# Fitting a nanobody to a CdiI immunity protein

A largely helical site on a CdiI immunity protein domain-containing protein poses a problem of mixed chemistry. Leucine, isoleucine and alanine lie among aspartates and a lysine, so a binder must cover nonpolar surface while leaving charged groups either water or a partner.

Target: MEKINISELDDLVKIYFGQDHDLIVNGIEIEPKIEAYIAASHKGQKHALIADIELFLEECDDLEKDFDARYEYDFGPELWGTTAGAFLSLVREKVSKALQDEDH

Starting nanobody: QVQLVESGGGLVQPGGSLRLSCAASGSISSFKLVGWYRQAPGEQRESVASMLGNDYPLYADSVKGRFTISRDNAKNTVALQMNSLKPEDTAVYYCHAISSEDGDVYHYWGQGTQVTVSS

Predicted starting complex, target first:
Amino acid sequence: MEKINISELDDLVKIYFGQDHDLIVNGIEIEPKIEAYIAASHKGQKHALIADIELFLEECDDLEKDFDARYEYDFGPELWGTTAGAFLSLVREKVSKALQDEDH
Amino acid sequence: QVQLVESGGGLVQPGGSLRLSCAASGSISSFKLVGWYRQAPGEQRESVASMLGNDYPLYADSVKGRFTISRDNAKNTVALQMNSLKPEDTAVYYCHAISSEDGDVYHYWGQGTQVTVSS
């Protein structure tokens, strides 16, 4: 589980939701930070993020526990009023929509 | 290991301009985020401007339209052009950068440069 390469998901979580997150994108709301990532990332990063989420979901035994173990010192979804499952679903939904909008 | 060094601060009259520069000891193109923060005496540190990725700027409402962040990968610098300066802009300005390596994220801060806007 921890040996899987999901560097784009790690970047999203640790940069936008980790240390000093509110100095990067003001506030404590999840959606504005996802929107900032979408605006700042190119198409290849968005595809990698979706692939990383799908790989994480495929490889985890207990989604909430495995997410917490990986990001324990970065991001606790419950402290933001969500769960790991809801968070990952929201990210995937928004990024997929952004990719569809960038498709011709 | 990475060092950030600010320059360009100083004393300026209201309505004036300054250009802050931040030089990095490592390659700036490897940073996931670069930004400028400021802190006035007795205040909390606040975001001024950030460059997310290579070319997506965010600005605090109080500086939008007056300040411009840019990064110059060839010169390995990040700049903050500050126009129409106000006394409220007086603060120590800090350069900030974030790198990512092997799933770990690292934050770097400069020493700060003083900007004083006073008549």

All structures and outcomes here are computed predictions, with no binding measured. Numbering is sequential along each chain, without an antibody scheme. Each candidate is made from the running best, initially the starting nanobody.

## Y56D and D104E

Q: Would Y56D with D104E disrupt predicted binding?

A: Yes, severely, and the running best stands. Binder Y56 rests against target A39 and A40, while binder D104 pairs with target K14. The candidate has no reliable pose. Placing a charge beside the alanines may be costly, but either edit could be responsible.

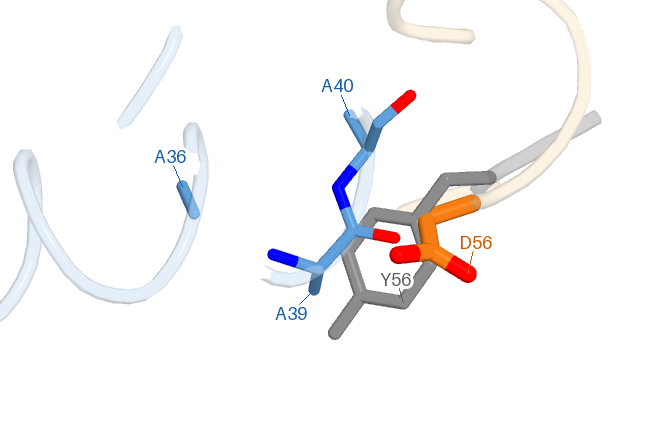
Y56D laid onto the earlier pose near target A36, A39 and A40, with the old side chain gray, the new orange and target residues blue. These views use one predicted model apiece and draw its polar contacts as dashes; only those that persist from model to model count as bonds in the text.

## I98P and V105I

Q: Does I98P with V105I raise, lower or preserve predicted binding?

A: It lowers it sharply, so neither edit is kept. In the binder's CDR3, I98 covers target I15 and I24, and V105 meets target K14 and I15. The candidate cannot be placed confidently; proline may distort the loop.

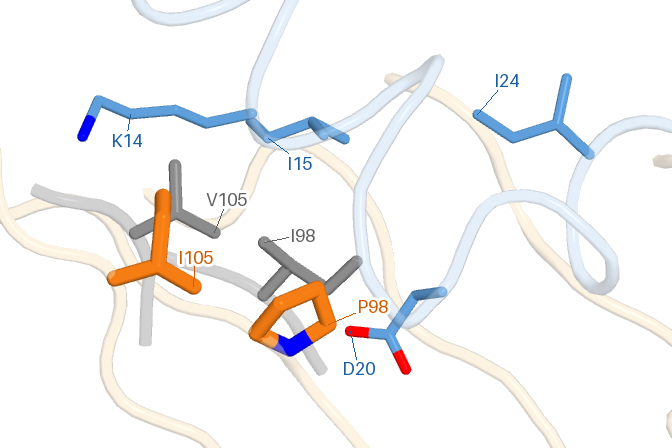
I98P and V105I near target K14, I15, D20 and I24.

## Y56L and I98M

Q: What is the net effect of Y56L with I98M?

A: A net loss in predicted binding; both are dropped. Binder L56 still covers target A39 and A40, but binder M98 only grazes target I15, D20 and L23. The pose shifts, and binder Y37 and S47 lose their hydrogen bonds to the target's L23 backbone. Flexible methionine may fit less snugly than isoleucine.

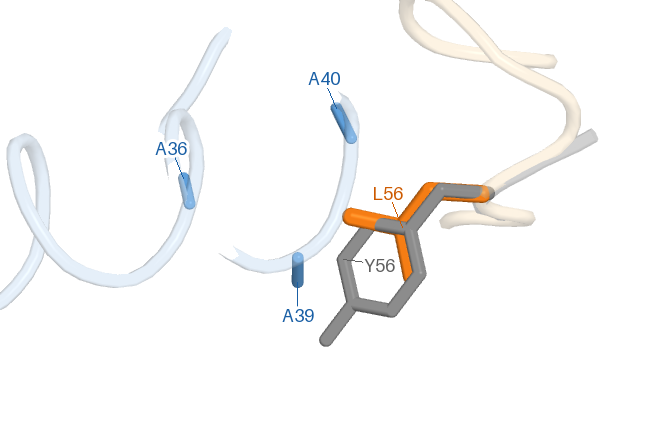
Y56L near target A36, A39 and A40.

## K32Y and Y106F

Q: Does K32Y with Y106F reduce predicted affinity?

A: No, predicted affinity increases, and both carry forward. In CDR1, binder residue 32 trades a salt bridge to target D11 for packing and a hydrogen bond with target Y16, while still touching target I15. Tyrosine's ring and hydroxyl plausibly suit this partly polar patch. Binder residue 106 makes no steady contact either way. Elsewhere, binder R45 gains salt bridges to target D20 and D22, while binder Y37 loses its hydrogen bond and D104 its salt bridge.

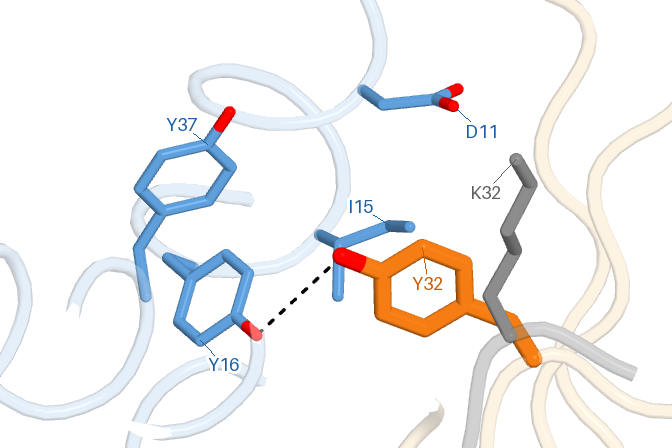
K32Y near target D11, I15, Y16 and Y37.

## G103L and V105L

Q: After G103L with V105L, is the binder expected to attach better?

A: No, it is predicted to attach far less well; neither stays. Binder G103 hydrogen-bonds through its backbone to target K14, which binder V105 also touches. No dependable pose emerges, so crowding by the leucines is only a possibility.

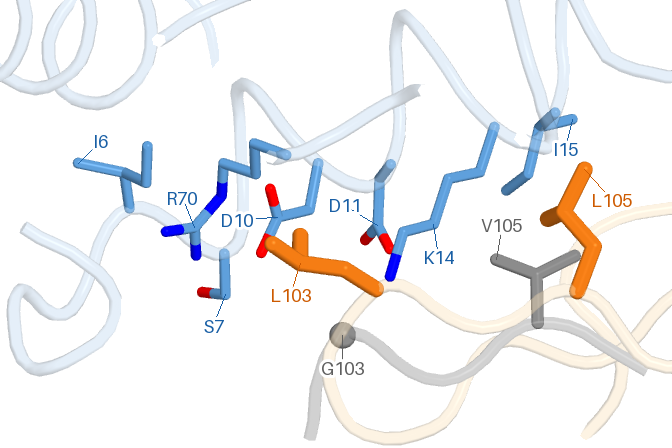
G103L and V105L laid onto the earlier pose near target I6, S7, D10, D11, K14, I15 and R70.

## P57T and S99R

Q: Does P57T with S99R weaken modelled binding?

A: No, it strengthens it, and both join the running best. Neither binder position touches the target steadily, before or after. Binder L58 loses packing with target I24, and binder H107 loses a hydrogen bond to target D20. The contacts do not explain this gain.

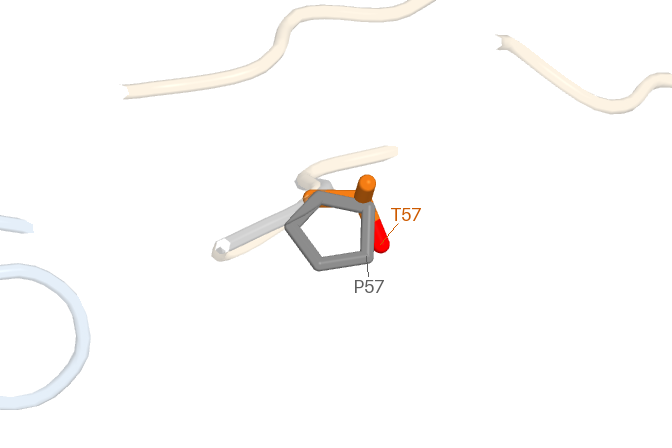
P57T, with no target residue close enough to draw.

## Y56F and G103P

Q: Would Y56F with G103P disrupt predicted binding?

A: Yes, severely; both are discarded. Binder residue 56, which lay against target A39 and A40, loses only a hydroxyl. Proline restricts the binder backbone that bonded to target K14, a plausible cause, but there is no trustworthy pose to check.

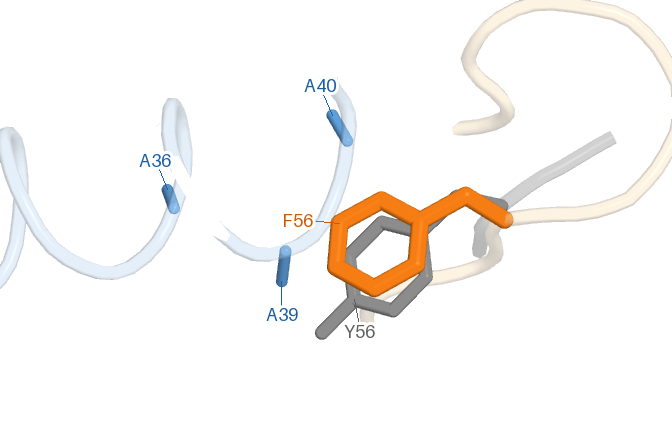
Y56F laid onto the earlier pose near target A36, A39 and A40.

## L52W and D55G

Q: Does L52W with D55G raise, lower or preserve predicted binding?

A: It raises it, and both carry forward. In CDR2, binder L52 touches only target A40. W52 also reaches target I24 and Y16, hydrogen-bonding to the latter. Its broad ring and NH donor probably help, although binder residue 55, without steady contact in either form, could affect loop shape.

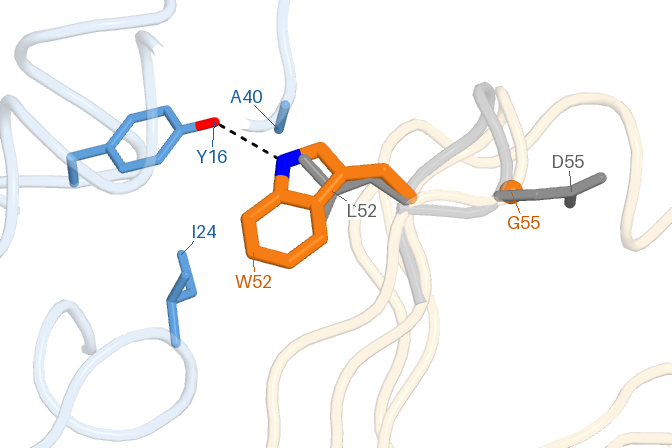
L52W and D55G near target Y16, I24 and A40.

## W52G and G103S

Q: What is the net effect of W52G with G103S?

A: A net loss in predicted binding; neither is kept. Binder G52 gives up tryptophan's contacts, and binder Y32 loses its hydrogen bond to target Y16. Binder S103 retains the backbone bond to target K14 and adds a hydrogen bond to target D10, apparently too little compensation.

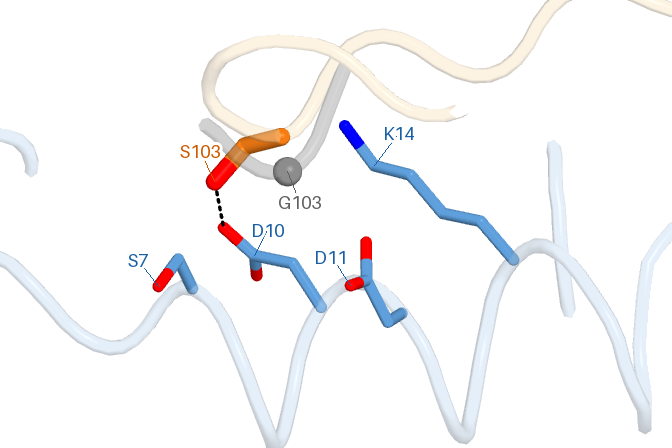
G103S near target S7, D10, D11 and K14.

## Y32N and L58F

Q: Does Y32N with L58F reduce predicted affinity?

A: Yes, greatly, and the running best stands. Binder N32 loses hold of target I15 and Y16, while binder residue 58 merely brushes the target in either form. Asparagine is probably too short and polar to replace the ring.

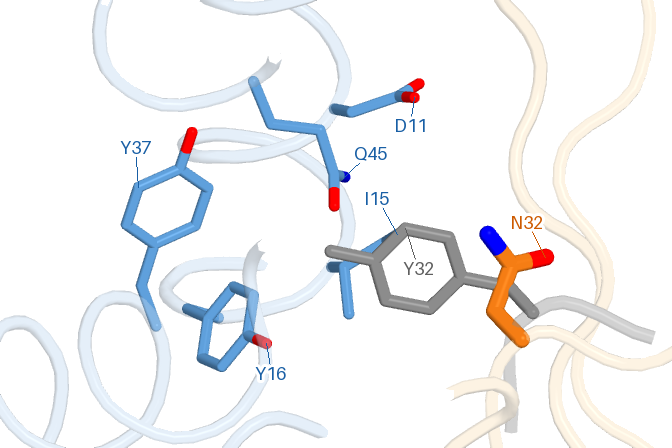
Y32N near target D11, I15, Y16, Y37 and Q45.

## Y32I and V105L

Q: After Y32I with V105L, is the binder expected to attach better?

A: No, predicted attachment is far poorer; both are dropped. Binder I32 only skims target I15, and binder L105 exchanges target K14 for I24. The pose shifts, and binder R45 loses its salt bridges. Nonpolar character alone seems insufficient at these positions.

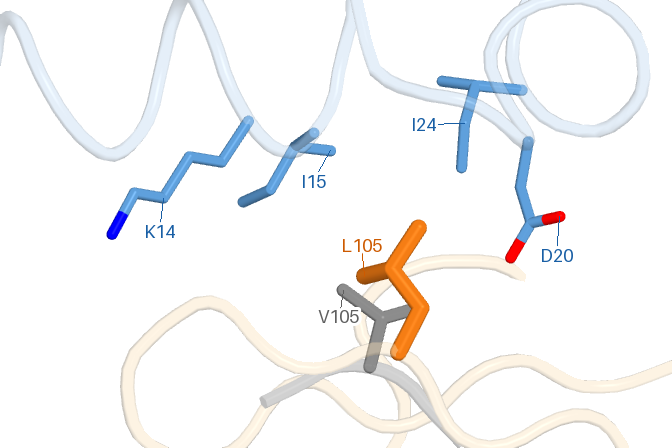
V105L near target K14, I15, D20 and I24, with the old binder laid onto the new pose.

## Y32V and H96F

Q: Does Y32V with H96F weaken modelled binding?

A: Yes, it does, so neither stays. Binder V32 keeps target I15 but loses Y16, while binder F96 lies against target L23 as histidine did. The missing contact with target Y16 is the likelier cause.

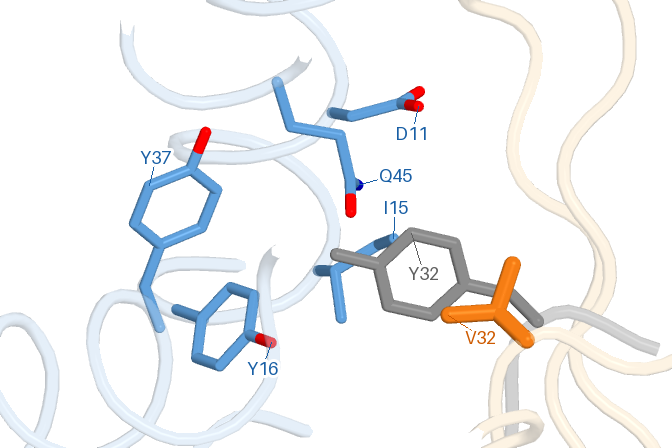
Y32V near target D11, I15, Y16, Y37 and Q45.

## L33I and H107F

Q: Would L33I with H107F disrupt predicted binding?

A: No, predicted binding looks about the same, and the running best is unchanged. Binder I33 preserves leucine's contact with target I24, as suits a similar side chain. Binder F107 meets target D20 more fully than histidine, and binder S47 gains a hydrogen bond to the target's I24 backbone, without evident benefit.

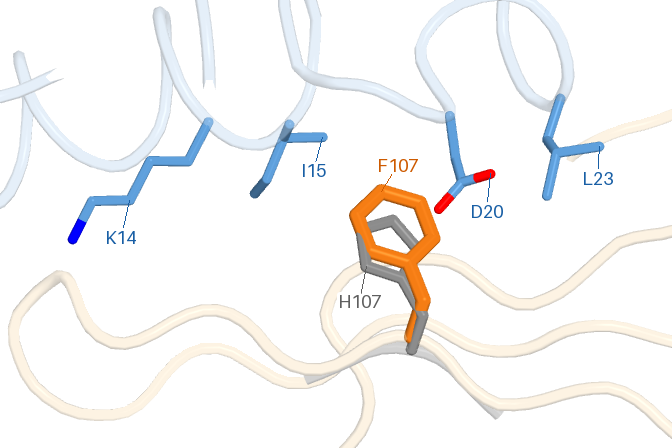
H107F near target K14, I15, D20 and L23.

## L33S and I98L

Q: Does L33S with I98L raise, lower or preserve predicted binding?

A: It lowers it sharply; both are discarded. Binder L98 retains target I15 and I24, but the binder's small, polar S33 no longer reaches target I24. That gap may unsettle the interface: binder Y32 loses target Y16, and binder R45 its salt bridge to target D20.

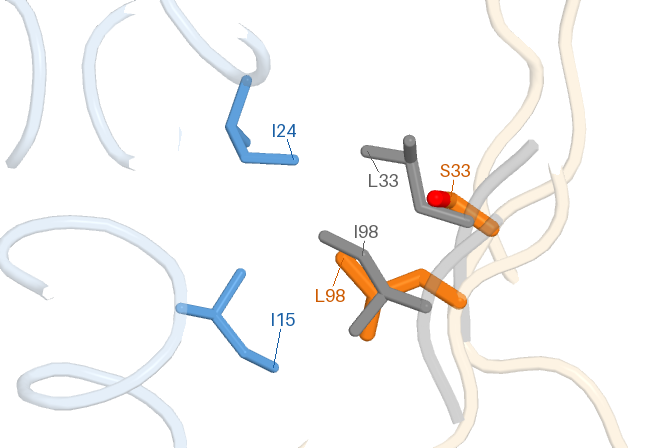
L33S and I98L near target I15 and I24.

## I98H and V105I

Q: What is the net effect of I98H with V105I?

A: A large net loss in predicted binding; neither is kept. Both original binder residues cover target I15, and the candidate has no reliable pose. Polar histidine may suit that surface poorly, or isoleucine may crowd it.

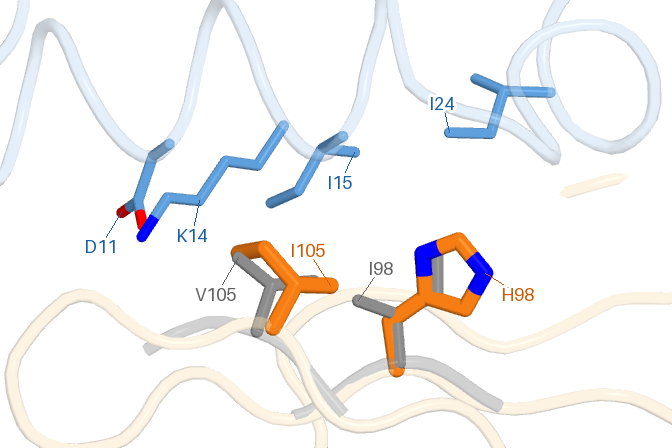
I98H and V105I laid onto the earlier pose near target D11, K14, I15 and I24.

## Y32K and W52L

Q: Does Y32K with W52L reduce predicted affinity?

A: Yes, greatly, and both are dropped. Binder K32 regains its salt bridge to target D11 and binder L52 keeps target A40, but neither reaches target Y16. Because the other retained edits remain, this reversal supports the aromatic pair, without separating their contributions.

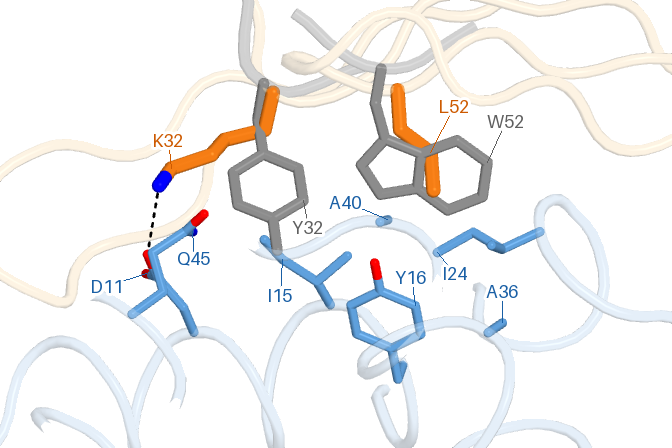
Y32K and W52L near target D11, I15, Y16, I24, A36, A40 and Q45.

## L58I and V105F

Q: After L58I with V105F, is the binder expected to attach better?

A: No, predicted attachment is far poorer; neither stays. Binder residue 58 remains a glancing contact. Binder F105 exchanges target K14 for D11, while binder I98 loses target I15 and binder N54 and Y56 lose their contacts with target A40. The bulky ring may displace its neighbours.

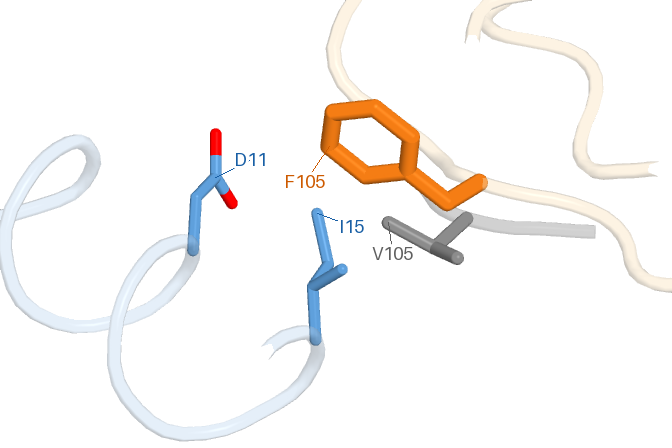
V105F near target D11 and I15, with the old binder laid onto the new pose.

## The resulting design

The overall best carries K32Y, L52W, D55G, P57T, S99R and Y106F. It is predicted to bind far better than the start, with a confidently modelled interface.

Final nanobody: QVQLVESGGGLVQPGGSLRLSCAASGSISSFYLVGWYRQAPGEQRESVASMWGNGYTLYADSVKGRFTISRDNAKNTVALQMNSLKPEDTAVYYCHAIRSEDGDVFHYWGQGTQVTVSS

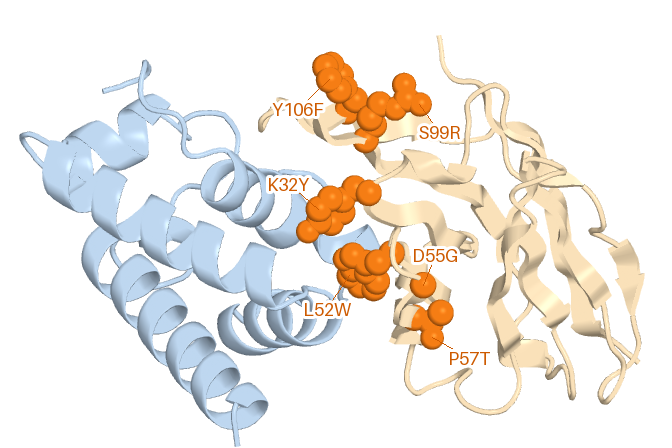
The final complex, with the target pale blue, the binder pale orange and side chains that differ from the start as orange spheres.

## What this target wants

The predictions favor aromatic side chains that can hydrogen-bond at binder positions 32 and 52, both engaging target Y16. They favor aliphatic residues over target I15 and I24: leucine or isoleucine at binder position 33, isoleucine at 98 and valine at 105.

Around this core, binder Y37, S47, H96 and W109 surround target L23, and binder R45 supplies positive charge for target D20 and D22. Binder Y56 covers target A39 and A40, while binder S100 and G103 hydrogen-bond to target D11 and K14, respectively.

The predictions disfavor candidates that remove the ring at binder position 32 or 52, put serine at 33, replace Y56 or I98, or enlarge G103 or V105. Because the edits come in pairs, blame for any single one remains an inference.